The target is an MmcQ-like protein from Bacillales.

Target sequence: MVTTDDVRDLALSLSETEEHEHLGKLSFRVRNKIFAVIQPDGVSVAMKTTHDNREAYTSIAPEVFRVPDSFAKLSFMMVRIDRINQKEFGDLLIQAWKLVSPKKLVKAYSESCNR

Starting antibody Fv, numbered sequentially along each chain: VH: QVQLVQSGAEVKKPGASVKVSCKASGYTPLIQGFNWMRQAPGQGLEWMGWILVLSGHTKYADKFQGRVTFTLDTSISTAYMELSRLRSDDTAVYYCARSKSLSDSLDYWGQGTLVTVSS VL: DVVMTQSPLSLPVTLGQPASISCRSSQSPPFSSKSSSFHWYLQKPGQSPQLLIYKLSNRASGVPDRFSGSGSGTDFTLKISRVEAEDVGVYYCMQERITPDTFGQGTKLEIK

Predicted structure:
Amino acid sequence: MVTTDDVRDLALSLSETEEHEHLGKLSFRVRNKIFAVIQPDGVSVAMKTTHDNREAYTSIAPEVFRVPDSFAKLSFMMVRIDRINQKEFGDLLIQAWKLVSPKKLVKAYSESCNR
Amino acid sequence: QVQLVQSGAEVKKPGASVKVSCKASGYTPLIQGFNWMRQAPGQGLEWMGWILVLSGHTKYADKFQGRVTFTLDTSISTAYMELSRLRSDDTAVYYCARSKSLSDSLDYWGQGTLVTVSS
Amino acid sequence: DVVMTQSPLSLPVTLGQPASISCRSSQSPPFSSKSSSFHWYLQKPGQSPQLLIYKLSNRASGVPDRFSGSGSGTDFTLKISRVEAEDVGVYYCMQERITPDTFGQGTKLEIK
């Protein structure tokens, strides 16, 4: 099971990630661009994505991924971290970080992974 | 209950390639990838890598990088492992495995596929 | 790579007696949820490996309570309070916190 501590640990391991807390929400940002927000319920994370990917993910696993009405015009989806495997979640979080990161950070990350 | 059924044993010559299939059947648990391991005769378990279901992204152990390719056909719930440029020390039983739960423990293992590489 | 070192590699045990298998990692796991990434597998003769203990100390379904896992830092232990004939096989520890995932060399448990 992915915990909020696991989310925080992974997010902060990514280059230039800053943590901000506001009104029971814990956000993770690169140069003030949000890529993930732990919700007050402790089991939901709003994550940066593409509209195409969230359509696919909600089709594949609607019990894990949903798009609240308030997200309709945003490039975010809601993820149940208590309903997703750790490696699948980690990949999603890294993709979210890439979507908000400068190209040189993403390039440096890709070179360190070599995969 | 989940079952992982692998393709049958294969005999290959050095320099050839092999492609092992792993079909998942039964009630499928939550979204999770496939792991691949191998075990040479009389030896321990060796992790080869994983493939993720959502993205198709792969991670390979360094010693297999450049020789192994994992793929998925999600329409038939099947994962594939292809190992190329085979050599005699690739003789092993190859296993696929998946988690039952949200952890990355490997609850479900295929029956194994013996690949023999001999001249 | 994290090297997982098991001892002993061969473990002859008298039926009904306790057994203990050690596993040591070459690196400390990252902070938080440190136990969540260490597992034990049993491979009985002629079979595929099977999950025995997950997340340091949780028994997999159907595993009797005579099996227990523990550990802290880099040192992990699997204990069997009373060895039975069905416990024969090779025991592997495994870590999946740091890529690549790695197994110990295996401990072959045999009845004397």

All structures and binding outcomes described here come from computation, not from experiment.

The first variant, VH p.Gln32Ala in CDR-H1, is predicted to improve binding. Glutamine rests against target Asn85, and alanine keeps that contact with only a methyl group. The longer polar side chain therefore seems unnecessary, and a small one may fit more easily. This variant becomes the template, the best design so far, on which further substitutions are made.

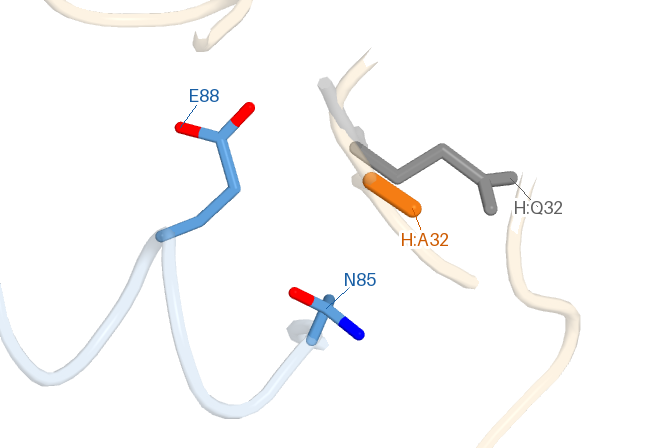
VH p.Gln32Ala beside target Asn85 and Glu88, with the old side chain gray, the new one orange and target residues blue. Dashes in these pictures mark polar contacts in a single prediction; the text counts only contacts that most of the models share.

With VH p.His57Ser in CDR-H2, computed binding stays about the same. Histidine both hydrogen-bonds to target Asp91 and lies against it, whereas serine keeps only the hydrogen bond. VH Ala32 also loses touch with target Asn85. The polar bond appears to matter more than the ring at position 57, but with nothing gained, the template keeps histidine.

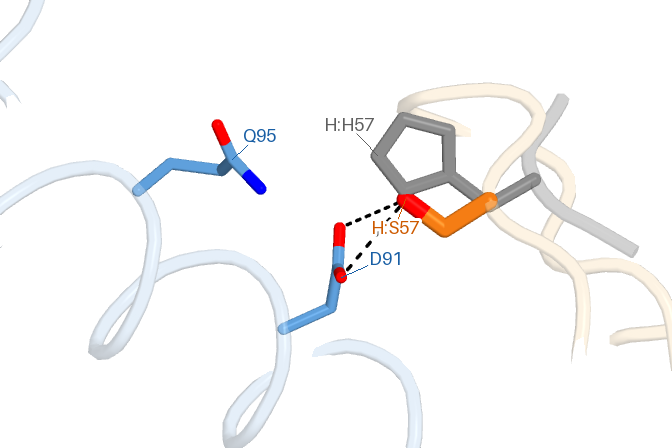
VH p.His57Ser with target Asp91 and Gln95.

VH p.Leu30Asp + p.Leu52Lys is expected to be a far weaker binder. In the template, Leu30 of CDR-H1 leans on target Arg83, and Leu52 of CDR-H2 lies across target Lys87, Glu88 and Asp91. Charged replacements might look complementary, but the variant cannot be reliably placed on the target. Burying a charge costs energy, and these leucines may serve better as nonpolar surfaces, although their effects cannot be separated. Both are retained.

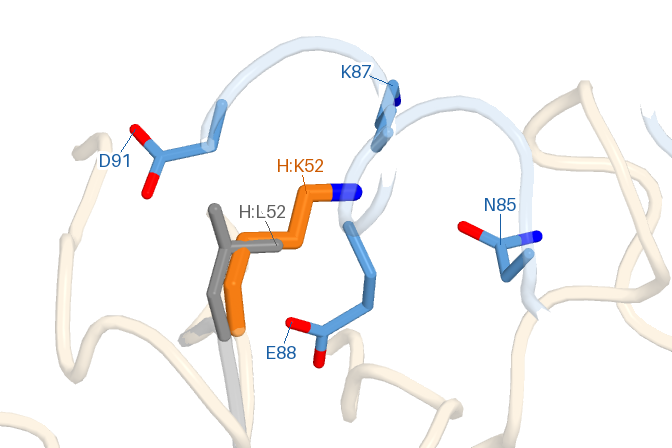
VH p.Leu52Lys laid onto the template's pose, with target Asn85, Lys87, Glu88 and Asp91.

For VH p.Thr28Ile + p.Ser99Asp, computed binding goes up sharply. Position 28 in CDR-H1 has no lasting contact with the target before or after. At position 99 in CDR-H3, aspartate takes over serine's hydrogen bond to target Asn85, and its carboxylate may be a better acceptor for that amide. Nearby, VH Asp104 gains hydrogen bonds to the backbone of target Met1 and Gln86 and settles against Gln86 instead of Lys87, while VH Leu30 leaves target Arg83. A better seated CDR-H3 is a plausible explanation, though neither substitution can take sole credit. Both enter the template.

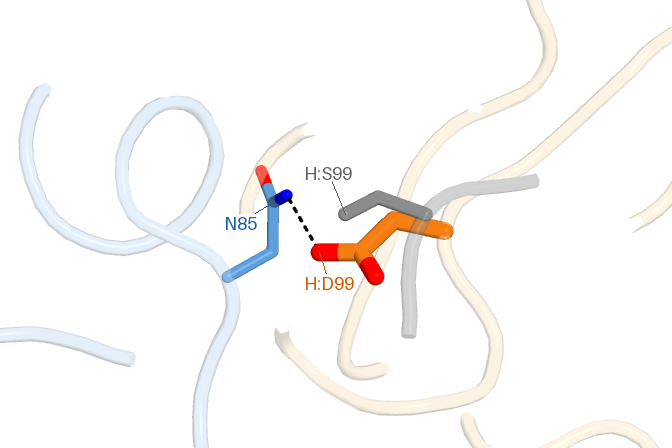
VH p.Ser99Asp next to target Asn85.

Back in CDR-H1, VH p.Ala32His is predicted to impair binding. Alanine sits against target Asn85, but histidine only grazes Asn85 and Glu88, and the neighbouring VH Ile31 loses its main-chain hydrogen bond with the Asn85 backbone. Together with the earlier glutamine result, this suggests that bulk at position 32 hinders the loop's close approach. Alanine stays.

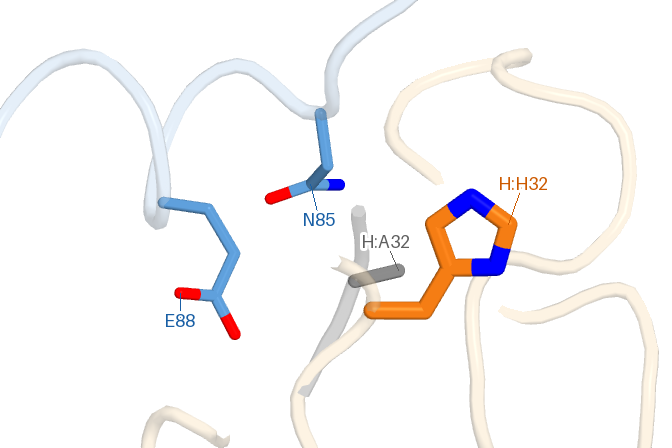
VH p.Ala32His with target Asn85 and Glu88.

One residue earlier in the loop, VH p.Ile31Met makes predicted binding much weaker. Methionine still touches target Ile84, and its backbone still bonds to Asn85, though no longer in the same main-chain pairing. Beyond it, VH Ala32 loses target Asn85, and the backbones of VH Gly33 and Val53 lose their hydrogen bonds to target Glu88. Branched isoleucine may brace the loop in a way that flexible methionine cannot, despite their shared hydrophobicity. The template is unchanged.

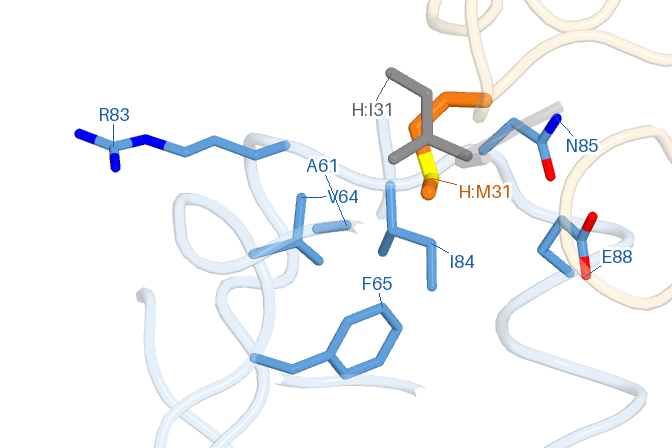
VH p.Ile31Met among target Ala61, Phe65, Ile84, Asn85 and Glu88.

Next comes VH p.Leu30Pro + p.Leu102Gly, for which computed binding goes down steeply. Proline reaches target Ile60 and Ala61, where leucine had no stable partner. In CDR-H3, glycine preserves the main-chain bond to target Met1 but gives up leucine's packing against Met1, Arg83 and Ile84. New contacts appear, including a salt bridge from VL Arg97 to target Asp6, yet VH Ile31 and Gly33 lose their backbone bonds to target Asn85 and Glu88. The gains apparently do not repay this disturbance of CDR-H1, which could stem from either substitution. The pair is set aside.

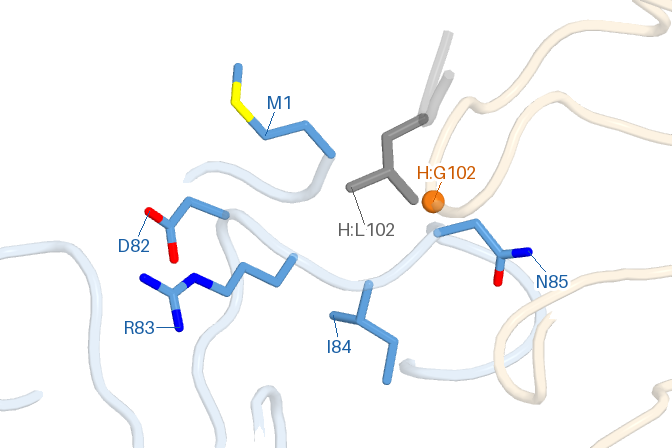
VH p.Leu102Gly with target Met1, Asp82, Arg83, Ile84 and Asn85.

VH p.Leu30Lys + p.Asp104Tyr is predicted to impair binding severely. Lysine picks up a contact with target Ile60. Tyrosine, however, finds no consistent partner, whereas aspartate bonded to target Asn85 and the backbone of Met1 and Gln86. The backbone bonds of VH Ile31 and Gly33 also go, as does the contact of VH Leu54 with target Leu92. Losing a compact polar anchor in CDR-H3 is a likely cause, though lysine may contribute. Neither substitution is kept.

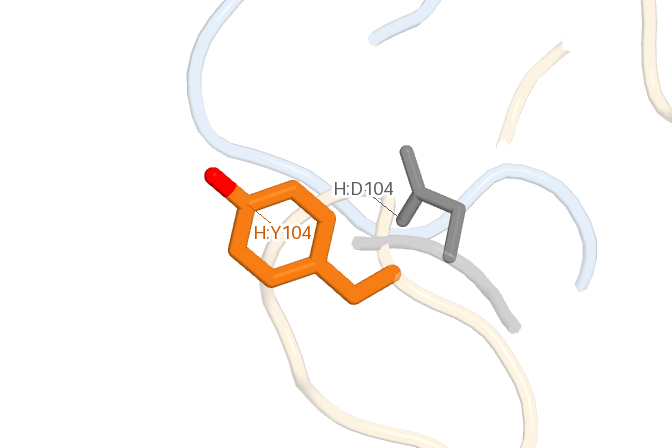
VH p.Asp104Tyr, with the template laid onto the variant's pose.

The single substitution VH p.Asp104Glu is expected to give a much weaker binder. Glutamate keeps the charge and adds just one methylene, yet the modelled complex becomes too uncertain to read new contacts from. Negative charge alone is evidently not enough. The hydrogen bonds to target Met1, Asn85 and Gln86 probably depend on the exact reach of aspartate, which remains in the template.

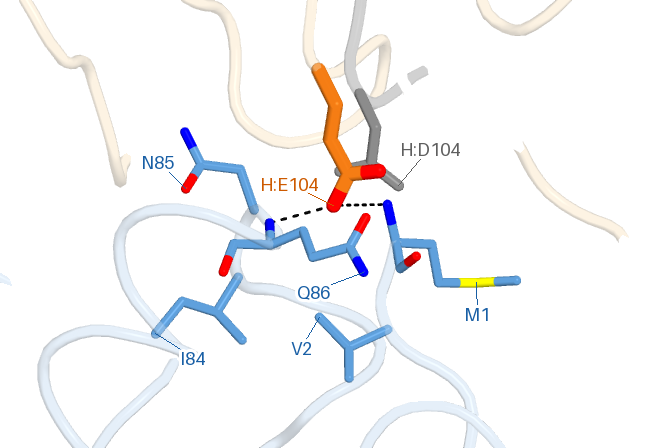
VH p.Asp104Glu near target Met1, Val2, Ile84, Asn85 and Gln86.

With VH p.Gly33Val + p.Leu52Tyr, predicted binding is far weaker. The template's Gly33 offers its backbone to target Glu88, while Leu52 fits against that same glutamate and its helix neighbours Lys87 and Asp91. Both substitutions add bulk around one spot, so crowding is a reasonable guess, but no dependable arrangement of the complex emerges to confirm it. The variant is dropped.

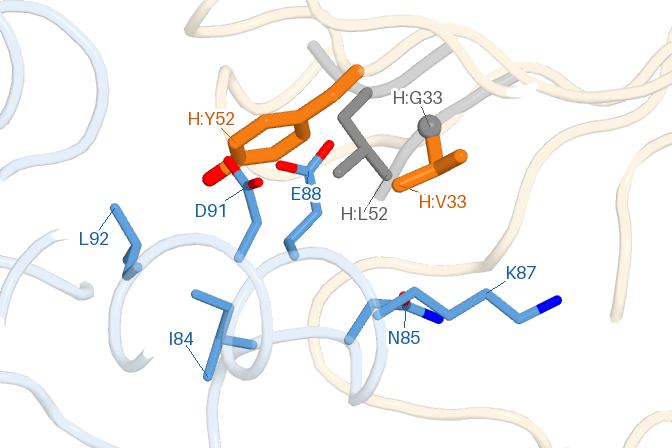
VH p.Gly33Val + p.Leu52Tyr laid onto the template's pose, with target Asn85, Lys87, Glu88 and Asp91.

Returning to CDR-H3, VH p.Asp104Met sends computed binding down by a wide margin. Methionine cannot reproduce the carboxylate's hydrogen bonds to the backbone of target Met1 and Gln86, and the Fv's placement becomes uncertain. An aromatic ring, a longer acid and a flexible hydrophobe have now all fared poorly here, the latter two on their own. The site seems to need both the length and the chemistry of aspartate, so the template stands.

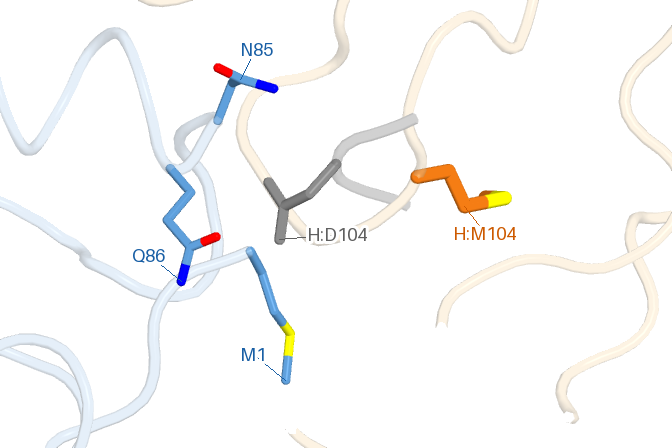
VH p.Asp104Met laid onto the template's pose, beside target Met1, Asn85 and Gln86.

Predicted binding is much weaker for VH p.Leu54Tyr + p.Asp99Ser. Leu54 of CDR-H2 nestles in a largely hydrophobic patch formed by target Tyr57, Phe65, Glu88 and Leu92, where tyrosine may be too large. The other substitution restores the starting serine opposite target Asn85, undoing part of an earlier favorable pair. Without a trustworthy model of the complex, the loss cannot be divided between them, and neither is adopted.

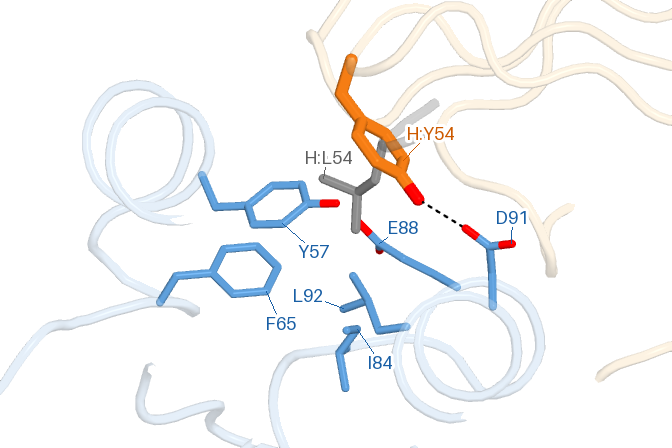
VH p.Leu54Tyr among target Tyr57, Phe65, Ile84, Glu88, Asp91 and Leu92.

On the other chain, VL p.Lys34His + p.Asp101Trp is predicted to impair binding greatly. In the template, Lys34 of CDR-L1 forms a salt bridge with target Asp5, and Asp101 of CDR-L3 forms another with target Lys87. Mostly neutral histidine and bulky, uncharged tryptophan are poor stand-ins for those charges. Lost charge pairing could explain the result, although the variant has no well-defined binding mode to inspect. VL stays as it was.

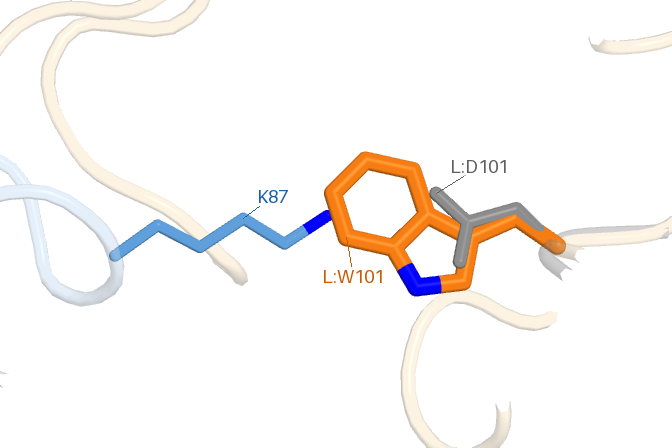
VL p.Asp101Trp laid onto the template's pose, next to target Lys87.

In CDR-H2, VH p.Leu52Phe + p.Leu54Asn is expected to make a far weaker binder. Phenylalanine puts a rigid ring where leucine lay along target Lys87, Glu88 and Asp91, and asparagine puts a polar amide where leucine met target Tyr57, Phe65 and Leu92. The modelling settles on no convincing complex, so poor shape and lost hydrophobic contact are only inferences. The template keeps both leucines.

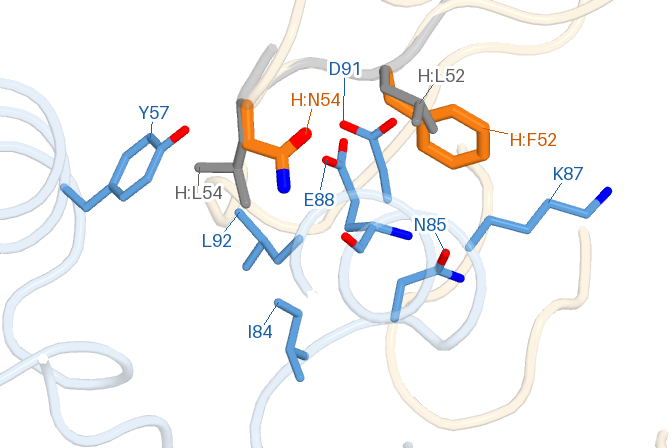
VH p.Leu52Phe + p.Leu54Asn laid onto the template's pose, with target Tyr57, Lys87, Glu88, Asp91 and Leu92.

With VH p.Ala32Ser + p.Leu102Gly, computed binding goes up. Serine is still small and keeps alanine's contact with target Asn85. Glycine again sheds leucine's packing while holding the main-chain bond to target Met1. VH Leu30 now lies against target Arg83, Ile84 and Asn85, perhaps using room that Leu102 vacates, although VH Asp104 loses its bond to Asn85. The same glycine fared badly alongside Pro30, so its effect may depend on what CDR-H1 can supply. Neither substitution is tested alone, and both join the template.

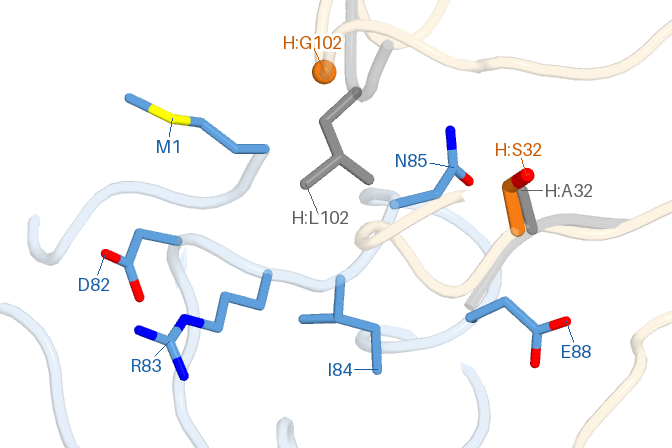
VH p.Ala32Ser + p.Leu102Gly with target Met1, Arg83, Ile84, Asn85 and Glu88.

For VH p.Tyr27Lys + p.Ile31Lys, both in CDR-H1, predicted binding is far weaker. The template's Tyr27 touches and hydrogen-bonds to target Glu63. Its Ile31 fits against target Ala61, Ile84 and Glu88 while pairing with the backbone of Arg83 and Asn85. Despite the nearby glutamates, the lysine variant cannot be positioned with confidence, which suggests that opposite charge does not make up for lost shape. It is not carried forward.

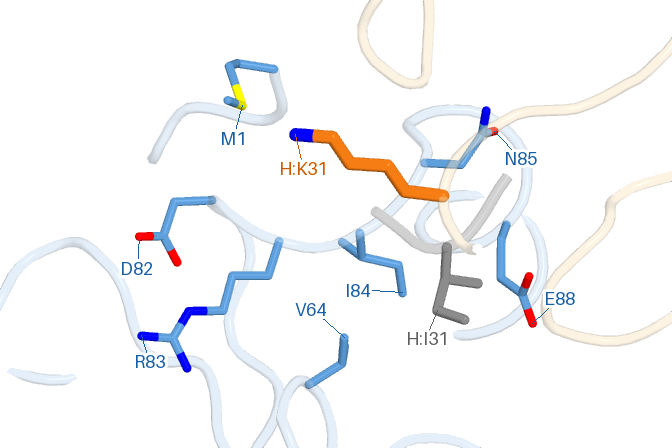
VH p.Ile31Lys among target Val64, Arg83, Ile84, Asn85 and Glu88.

The best design overall is VH p.Thr28Ile + p.Gln32Ser + p.Ser99Asp + p.Leu102Gly, with VL unchanged. Its interface is modelled with confidence, and it is expected to be a far stronger binder than the starting Fv.

Final sequence: VH: QVQLVQSGAEVKKPGASVKVSCKASGYIPLISGFNWMRQAPGQGLEWMGWILVLSGHTKYADKFQGRVTFTLDTSISTAYMELSRLRSDDTAVYYCARDKSGSDSLDYWGQGTLVTVSS VL: DVVMTQSPLSLPVTLGQPASISCRSSQSPPFSSKSSSFHWYLQKPGQSPQLLIYKLSNRASGVPDRFSGSGSGTDFTLKISRVEAEDVGVYYCMQERITPDTFGQGTKLEIK

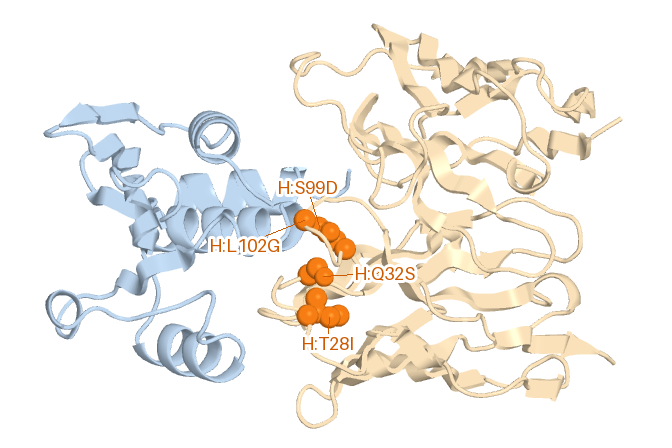
The whole final complex, with the target pale blue, the binder pale orange and side chains that differ from the start as orange spheres.

The predictions favor a binder that brings its backbone close to the target stretch from Arg83 to Glu88. In CDR-H1, that means branched Ile31, a small alanine or serine at 32, and Gly33, with Leu30 alongside and Tyr27 reaching target Glu63. In CDR-H2, they favor leucines at 52 and 54 against the target helix and the hydrophobic patch beside it, though these are only changed in pairs. VH Ser55 and His57 supply hydrogen bonds to target Asp91, with serine serving about as well at 57.

In CDR-H3, the clearest preference is aspartate at 104, facing the backbone of target Met1 and Gln86. VH Asp99 suits target Asn85, and VH position 102 can do without a side chain in a suitable CDR-H1 context. Target Lys87 is met by VH Trp50 and by the acidic VL Glu96 and Asp101.

The predictions argue against adding bulk near target Asn85 and Glu88, replacing fitted hydrophobic residues with charged ones, and giving up the VL salt bridges. Even conservative substitutions at VH 31 and 104 are costly, and new contacts elsewhere do not appear to compensate for losing the central backbone hydrogen bonds.